# Side-chain swaps in a nanobody against a yeast Myb-like domain

The target was the Myb-like domain of the Negative RAS protein regulator protein from Saccharomyces cerevisiae.

Target sequence: SARQIRKKWKEPEDIAFITTIMNNSQLLTFVEYFKPMKNFWKKISKILFQQYGYERNSRQCHDRFKVLY

Starting nanobody, numbered sequentially along the chain: QVQLQESGGGLVQAGGSLRLSCTTSGRTEGIIIDSWFRQAPGEEREFVGAIFKPLGGDYYADSVKGRFTISRDNAKNTFYLQMNSLKTEDTAVYYCAALDRLAGLRILFLLVYWGQGTQVTVSS

Modelled complex:
């Protein structure tokens, strides 16, 4: 459709998201003071799709983290 | 350095209750998620539950909803997993984990700390 639809994050997807963040602790040390967190959220996005089948890009992952925090 | 230590594990009969504790030592400023995971032999570690600070909600795996509750005592730097109506399927090593959010000038740092685990065994 031509209409943009904001897909709501449901509880099972949030649980998968939280689990992915907590299990990838070595990926959470972002290191570079001038580098954005894009590489971290890109990796979370990839794992979320590969392991759980949820299609969320890196921006959506970052935005959801900000909402949950 | 932040360290987490679980306690309260043990042997319990099915239908029983057990309360696990996770005590945090060291710097705790910035910790925004209190969580519990578990791992049965031969299985991947699975999510049990989490609560977000300061205004976040709580989340529980479907297998434990209505039976397990996470709570926190800030005065003791401790959070808990209250486990009721235990089943043999709940047998696992239980881990507490915390997400620490450190804000820098232009970036966020996210650090995850894990406890060493405490065994919970539910017998029939």
């Amino acid at each position: 459709s031509a209409r943009q639809i904001r897909k709501k994050w449901k509880e099972p997807e949030d649980i998968a998201f939280i689990t992915t963040i907590m299990n990838n602790s070595q990926l959470l040390t972002f290191v570079e003071y001038f580098k954005p967190m894009k590489n971290f959220w890109k990796k979370i996005s990839k794992i979320l799709f590969q392991q759980y089948g949820y299609e969320r890009n890196s921006r959506q992952c970052h935005d959801r983290f900000k909402v949950l925090y | 350095q932040v360290q987490l230590q679980e306690s309260g594990g043990g042997l319990v009969q099915a239908g029983g209750s057990l309360r696990l504790s996770c005590t945090t030592s060291g710097r705790t400023e910035g910790i925004i998620i209190d969580s519990w995971f578990r791992q049965a032999p031969g299985e991947e570690r699975e999510f049990v539950g989490a609560i977000f600070k300061p205004l976040g909600g709580d989340y529980y795996a479907d297998s434990v909803k209505g039976r397990f509750t996470i709570s926190r005592d800030n005065a003791k730097n401790t959070f808990y997993l209250q486990m009721n109506s235990l089943k043999t399927e709940d047998t696992a090593v239980y881990y507490c984990a915390a997400l620490d959010r450190l804000a820098g000038l232009r970036i966020l740092f996210l650090l995850v700390y894990w406890g060493q685990g405490t065994q919970v065994t539910v017998s029939s």

All structures and binding outcomes here were computed, not measured.

## Ser35→Tyr and Lys53→Trp

Ser35→Tyr in CDR1 with Lys53→Trp in CDR2 made predicted binding much weaker than for the starting design, which remained the reference. The original residues had only grazed the target's Met22 and Tyr69, respectively. The variant could not be placed reliably, so crowding by the larger rings was only a possible explanation.

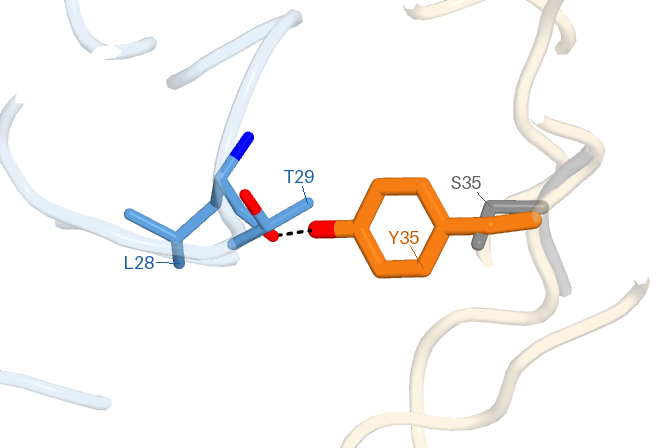
Ser35→Tyr, with the old binder overlaid on the new pose, the old side chain gray, the new one orange, and target Leu28 and Thr29 blue. These views use one predicted model apiece and draw its polar contacts as dashes; some don't hold up in repeat predictions, and the text doesn't count them.

## Phe52→Tyr, Ala98→Met and Arg101→Phe

The calculation strongly disfavored Phe52→Tyr in CDR2 combined with Ala98→Met and Arg101→Phe in CDR3. In the reference, Phe52 lay against target Ile18 and Leu68, Ala98 brushed target Met22, and Arg101 hydrogen-bonded to target Tyr69. A hydroxyl may have suited the greasy surroundings of position 52 poorly, but no dependable pose emerged and no single swap could be blamed.

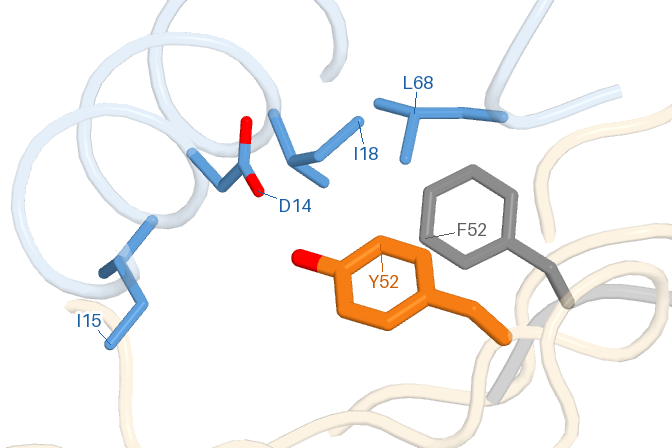
Phe52→Tyr with target Asp14, Ile15, Ile18 and Leu68.

## Gly57→Arg and Ile107→Thr

Gly57→Arg in CDR2 plus Ile107→Thr in CDR3 was predicted to be advantageous. Neither old residue had a lasting contact. Arg57 reached target Val67 and Leu68 and hydrogen-bonded to the Val67 backbone, while Thr107 only skimmed target Tyr33. The binder's Phe52 and Pro54 also gained contact with target Tyr69.

Arginine can lay its stem along nonpolar side chains while its tip binds a carbonyl, which may have helped, although neither swap was tested alone. This variant became the reference.

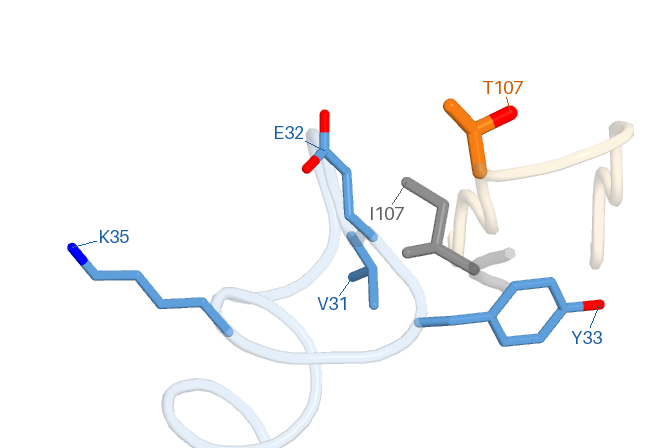
Ile107→Thr with target Val31, Glu32, Tyr33 and Lys35.

## Ile32→Val, Ile33→Leu and Arg101→Leu

Ile32→Val and Ile33→Leu in CDR1, together with Arg101→Leu, were predicted to be tolerated, and the reference stayed. The shorter Val32 kept target Tyr69 but lost Phe65, whereas Leu33 sat more firmly on target Met22. Leu101 still leaned on target Tyr69, without arginine's hydrogen bond. New CDR3 contacts with target Leu27, Phe30 and Val31 may have helped offset the losses.

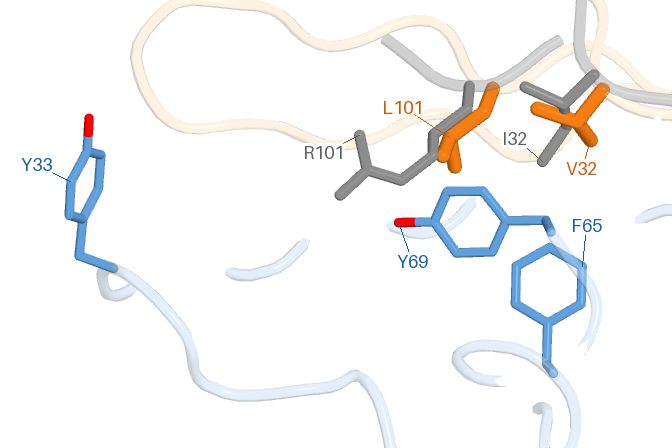
Ile32→Val and Arg101→Leu with target Tyr33, Phe65 and Tyr69.

## Pro54→Arg and Ala103→Arg

Predicted binding was stronger with Pro54→Arg in CDR2 and Ala103→Arg in CDR3. Arg54 preserved proline's contact with target Tyr69 and added a hydrogen bond to its backbone, which proline cannot donate. Position 103 had no persistent contact before or after, so Arg54 seemed the likelier contributor. The binder's Arg57 lost its bond to target Val67. Both swaps entered the reference.

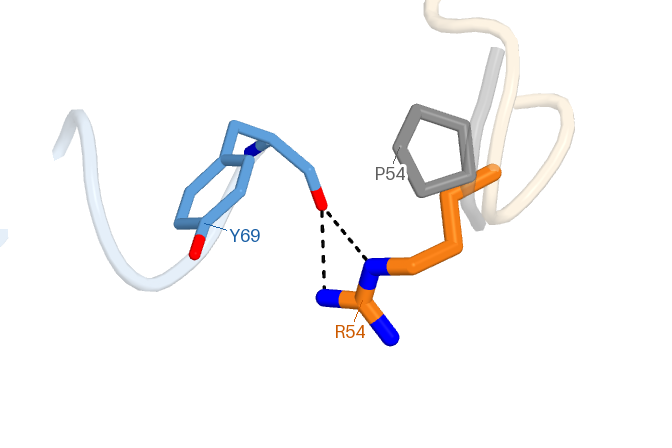
Pro54→Arg with target Tyr69.

## Arg101→Leu and Phe109→Ala

The CDR3 swaps Arg101→Leu and Phe109→Ala left predicted binding about level and were not kept. Leu101 lost the hydrogen bond and most contact with target Tyr69. Phe109 had rested on target Phe30 and Val31, while alanine merely brushed target Leu28 and Thr29. Other binder arginines may have compensated, as Arg103 bonded to target Tyr69 and Arg57 regained the target's Val67 backbone.

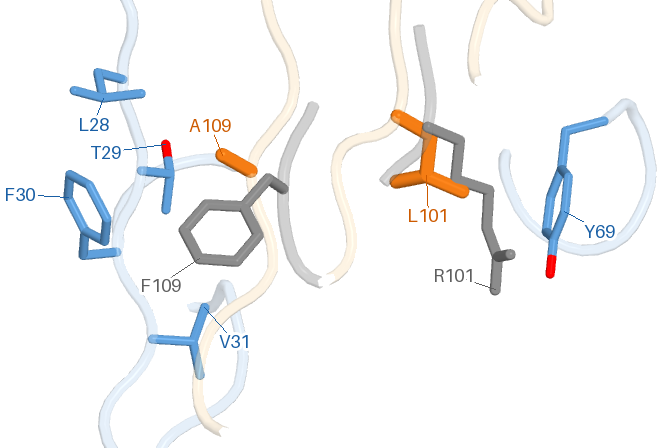
Phe109→Ala and Arg101→Leu with target Leu28, Thr29, Phe30, Val31 and Tyr69.

## Phe52→Val, Leu55→Val and Arg101→Val

Phe52→Val and Leu55→Val in CDR2, with Arg101→Val, were predicted to be severely damaging. Val52 no longer reached target Ile18, and Val101 let go of target Tyr69. The binder's Leu99 also lost target Phe65. Gains included Val55 against target Leu68 and a salt bridge from Arg57 to target Asp14. Valine was plausibly too short to span Ile18 and Leu68 as the ring had, though the other swaps could have contributed.

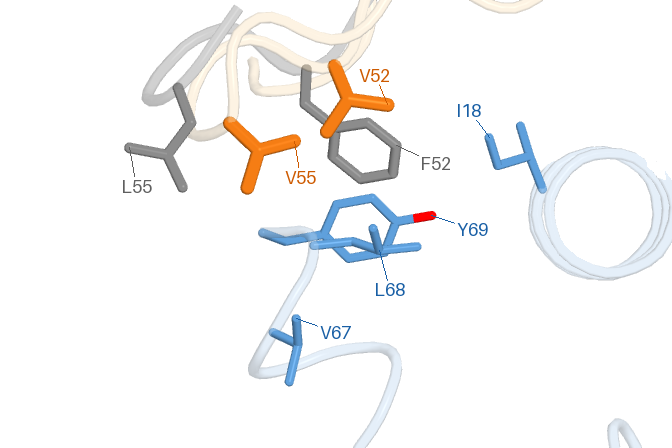
Phe52→Val and Leu55→Val with target Ile18, Val67, Leu68 and Tyr69.

## Ile32→Val and Arg101→Leu

The calculation was essentially indifferent to Ile32→Val with Arg101→Leu, so the reference stood. Val32 again lost target Phe65, but Leu101 now covered both that ring and target Tyr69, at the cost of a hydrogen bond. One nonpolar side chain apparently filled in for another. The binder's Leu110 and Leu111 also formed backbone hydrogen bonds to target Tyr33.

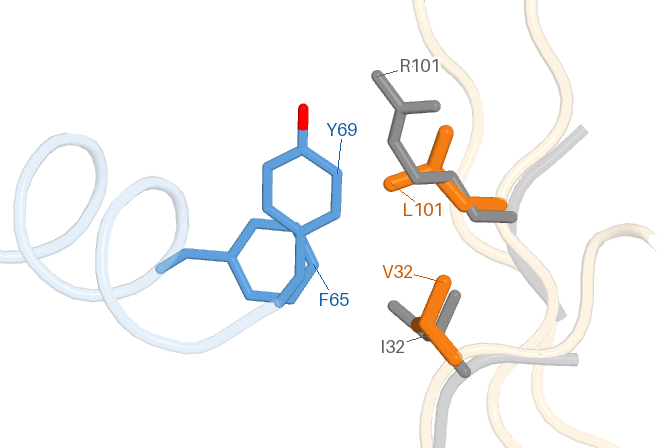
Arg101→Leu and Ile32→Val with target Phe65 and Tyr69.

## Tyr59→Leu and Val112→Gln

With Tyr59→Leu in CDR2 and Val112→Gln in CDR3, predicted binding was far weaker. Tyr59 had lain along the target helix bearing Glu11, Asp14, Ile15 and Ile18, hydrogen-bonding to Asp14. Leucine, shorter and lacking a hydroxyl, lost that bond and Ile18. The polar Gln112 kept target Ser25 but lost Met22. Either loss could have mattered, since the swaps disturbed separate parts of the interface.

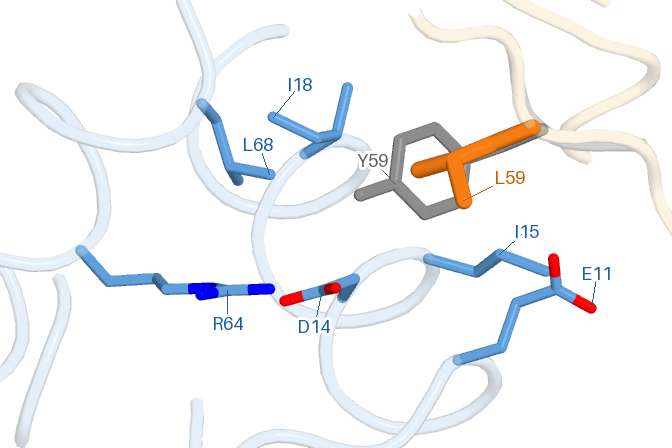
Tyr59→Leu with target Glu11, Asp14, Ile15, Ile18, Arg64 and Leu68.

## Arg101→Leu and Phe109→Pro

Pairing Arg101→Leu with Phe109→Pro was predicted to be tolerated but did not replace the reference. Leu101 touched target Tyr69 without a hydrogen bond. Position 109 traded target Phe30 and Val31 for Leu28, Tyr33 and Pro36, while binder Leu105 picked up target Phe65 and Tyr69. This stretch of CDR3 seemed able to settle in several comparable ways.

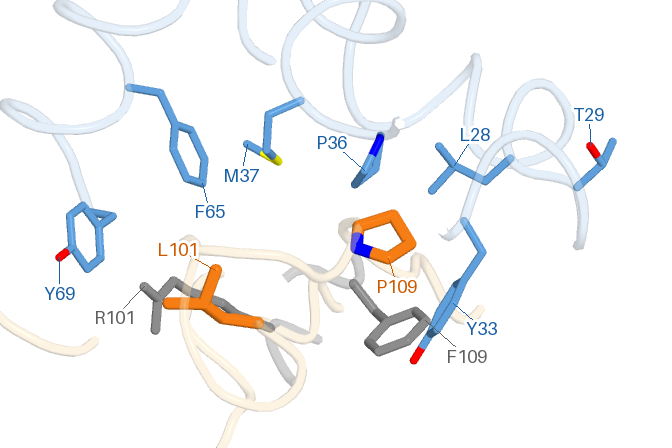
Phe109→Pro and Arg101→Leu with target residues including Leu28, Tyr33, Pro36 and Tyr69.

## Leu55→Thr, Leu108→Ser and Val112→Ala

The calculation slightly favored Leu55→Thr in CDR2 with Leu108→Ser and Val112→Ala in CDR3. Position 55 stayed peripheral, and Ser108 gave up most of leucine's contact with target Met37. Ala112 retained target Met22 and formed a backbone-to-backbone hydrogen bond with target Ser25, perhaps because a smaller side chain let the chains approach.

Nearby, binder Leu111 moved from target Thr29 to Gln26 and Leu27. Binder Arg101 lost target Tyr69, which may have limited the gain. All three swaps joined the reference.

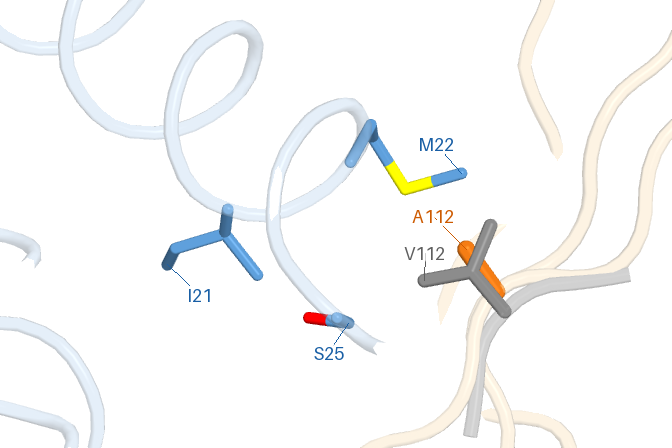
Val112→Ala with target Ile21, Met22 and Ser25.

## Asp58→Leu and Leu111→Ile

Predicted binding hardly moved with Asp58→Leu in CDR2 and Leu111→Ile in CDR3, and neither was retained. Position 58 made no sustained contact as either residue. Ile111 held on to target Leu27 and exchanged Gln26 for Tyr33, apparently an even trade between similarly sized nonpolar side chains.

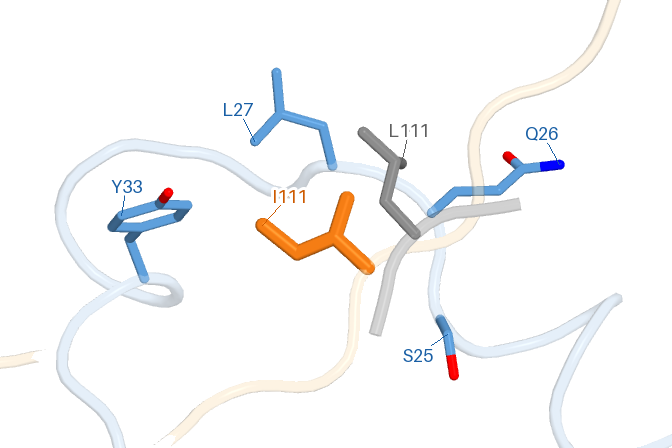
Leu111→Ile with target Ser25, Gln26, Leu27 and Tyr33.

## Ile33→Leu, Asp34→Tyr and Leu111→Ile

Ile33→Leu and Asp34→Tyr in CDR1, alongside Leu111→Ile, were predicted to be neutral, leaving the reference in place. Leu33 gained target Met22, Tyr34 found no stable partner, and Ile111 shifted to target Leu28. Binder Arg101 recovered target Tyr69, possibly balancing the loss of Leu99's contact with target Phe65 and Ala112's bond to target Ser25.

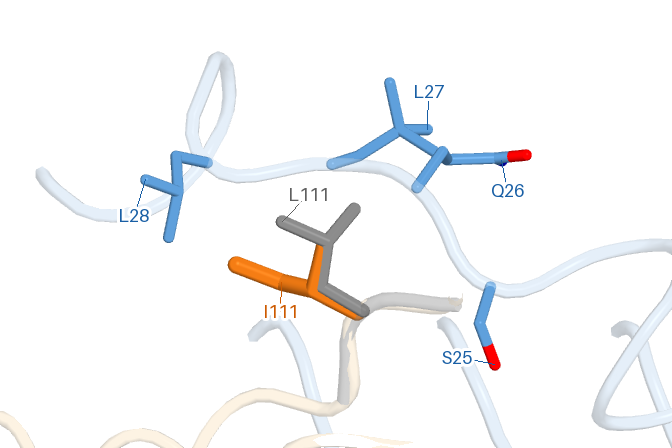
Leu111→Ile with target Ser25, Gln26, Leu27 and Leu28.

## Gly104→Thr and Leu105→Gly

The adjacent CDR3 swaps Gly104→Thr and Leu105→Gly made little difference to predicted binding and were set aside. Thr104 settled against target Tyr33, which Leu105 had grazed, while Gly105 had no lasting contact. In effect, the job of touching that ring seemed to pass to the neighboring position.

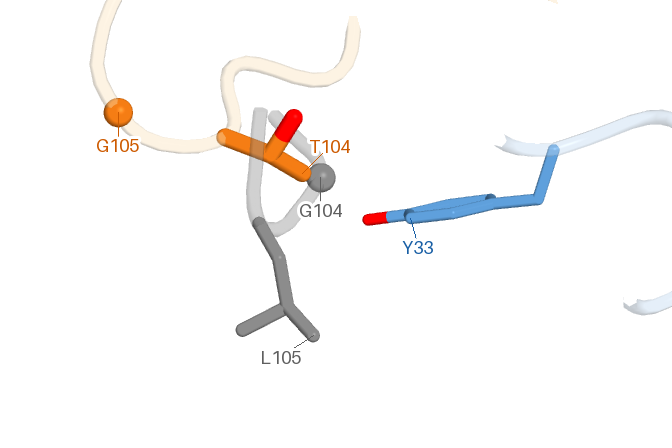
Gly104→Thr and Leu105→Gly with target Tyr33.

## Ile32→Leu and Ser35→Met

In CDR1, Ile32→Leu with Ser35→Met was predicted to be damaging. Leu32 kept target Phe65 and Tyr69, and Met35 pressed on target Met22, which serine had scarcely reached. However, binder Leu111 lost target Gln26 and Leu27, and Ala112 lost its bond to target Ser25. Extra bulk beside Met22 may have displaced the end of CDR3, though the swaps were not separated.

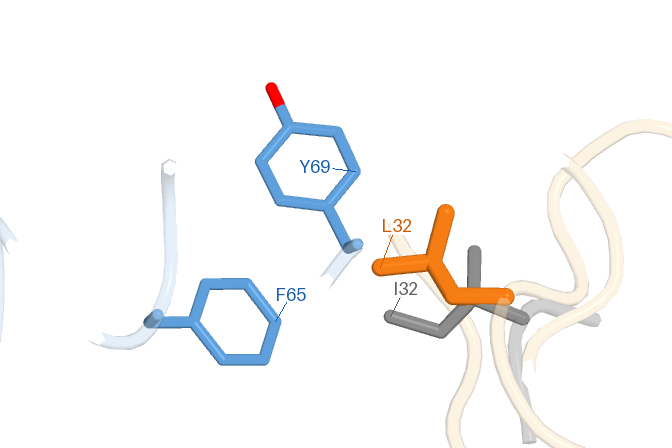
Ile32→Leu with target Phe65 and Tyr69.

## Thr55→Met, Gly104→Gln and Phe109→Leu

Thr55→Met in CDR2 with Gly104→Gln and Phe109→Leu in CDR3 was disfavored by the calculation. The local contacts did not explain why: Met55 remained marginal, Gln104 gained a hydrogen bond to the target's Tyr33 backbone, and Leu109 kept target Leu28 and Tyr33. The cost may have been indirect, since binder Arg57 lost target Leu68 and binder Leu111 slid from target Gln26 and Leu27 to Leu28.

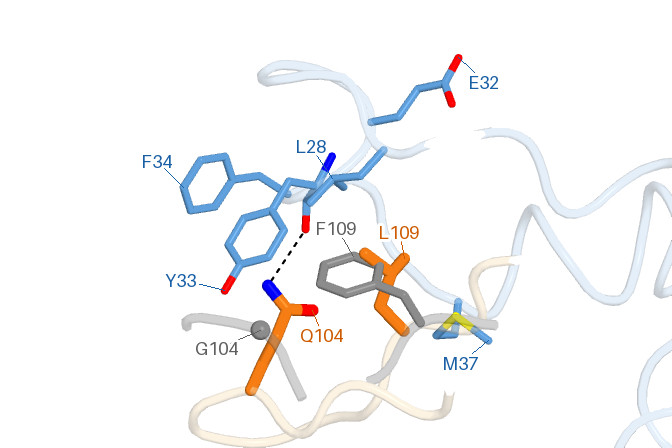
Phe109→Leu and Gly104→Gln with target Leu28, Glu32, Tyr33, Phe34 and Met37.

## The final design and what the predictions favored

The best design overall carried Pro54→Arg, Leu55→Thr, Gly57→Arg, Ala103→Arg, Ile107→Thr, Leu108→Ser and Val112→Ala. Its predicted binding was far stronger than the starting nanobody's, with moderate confidence in the modelled interface.

Final sequence: QVQLQESGGGLVQAGGSLRLSCTTSGRTEGIIIDSWFRQAPGEEREFVGAIFKRTGRDYYADSVKGRFTISRDNAKNTFYLQMNSLKTEDTAVYYCAALDRLRGLRTSFLLAYWGQGTQVTVSS

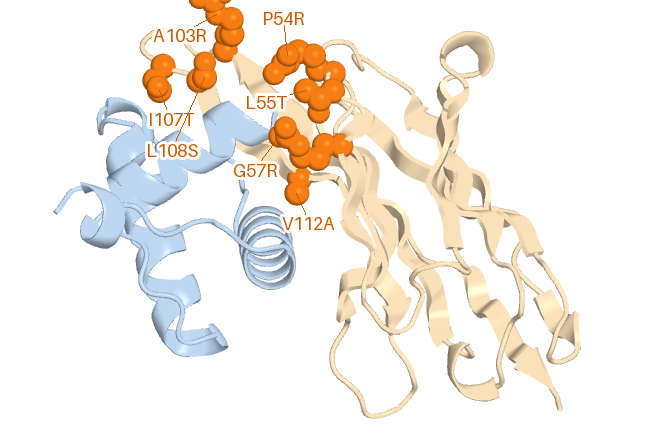
The final complex, with the target pale blue, the binder pale orange, and side chains that differ from the start as orange spheres.

The predictions favored broad nonpolar coverage of the target's helices. The binder's framework aromatics Phe37, Phe47 and Trp114 covered target Ile15, Thr19 and Met22, while binder Ile32, Leu99 and Leu110 gathered around target Phe65. In CDR2, the preferred designs kept Phe52 across target Ile18 and Leu68, and Tyr59 hydrogen-bonded to target Asp14. Binder Lys65 paired with target Glu11.

Around that core, the favored variants introduced hydrogen bonds to the target's backbone, although not all persisted. They placed arginines at binder positions 54 and 57, near target Val67 to Tyr69, and a small alanine at 112, beside target Ser25. There was latitude in CDR3, where tolerated combinations included leucine at 101, alanine or proline at 109, and isoleucine at 111.

The calculation disfavored every variant that replaced binder Phe52 or Tyr59, enlarged Ser35, or put glutamine at 104 or 112. Those swaps always came with others, so they were best read as risks to avoid, with no individual cause established.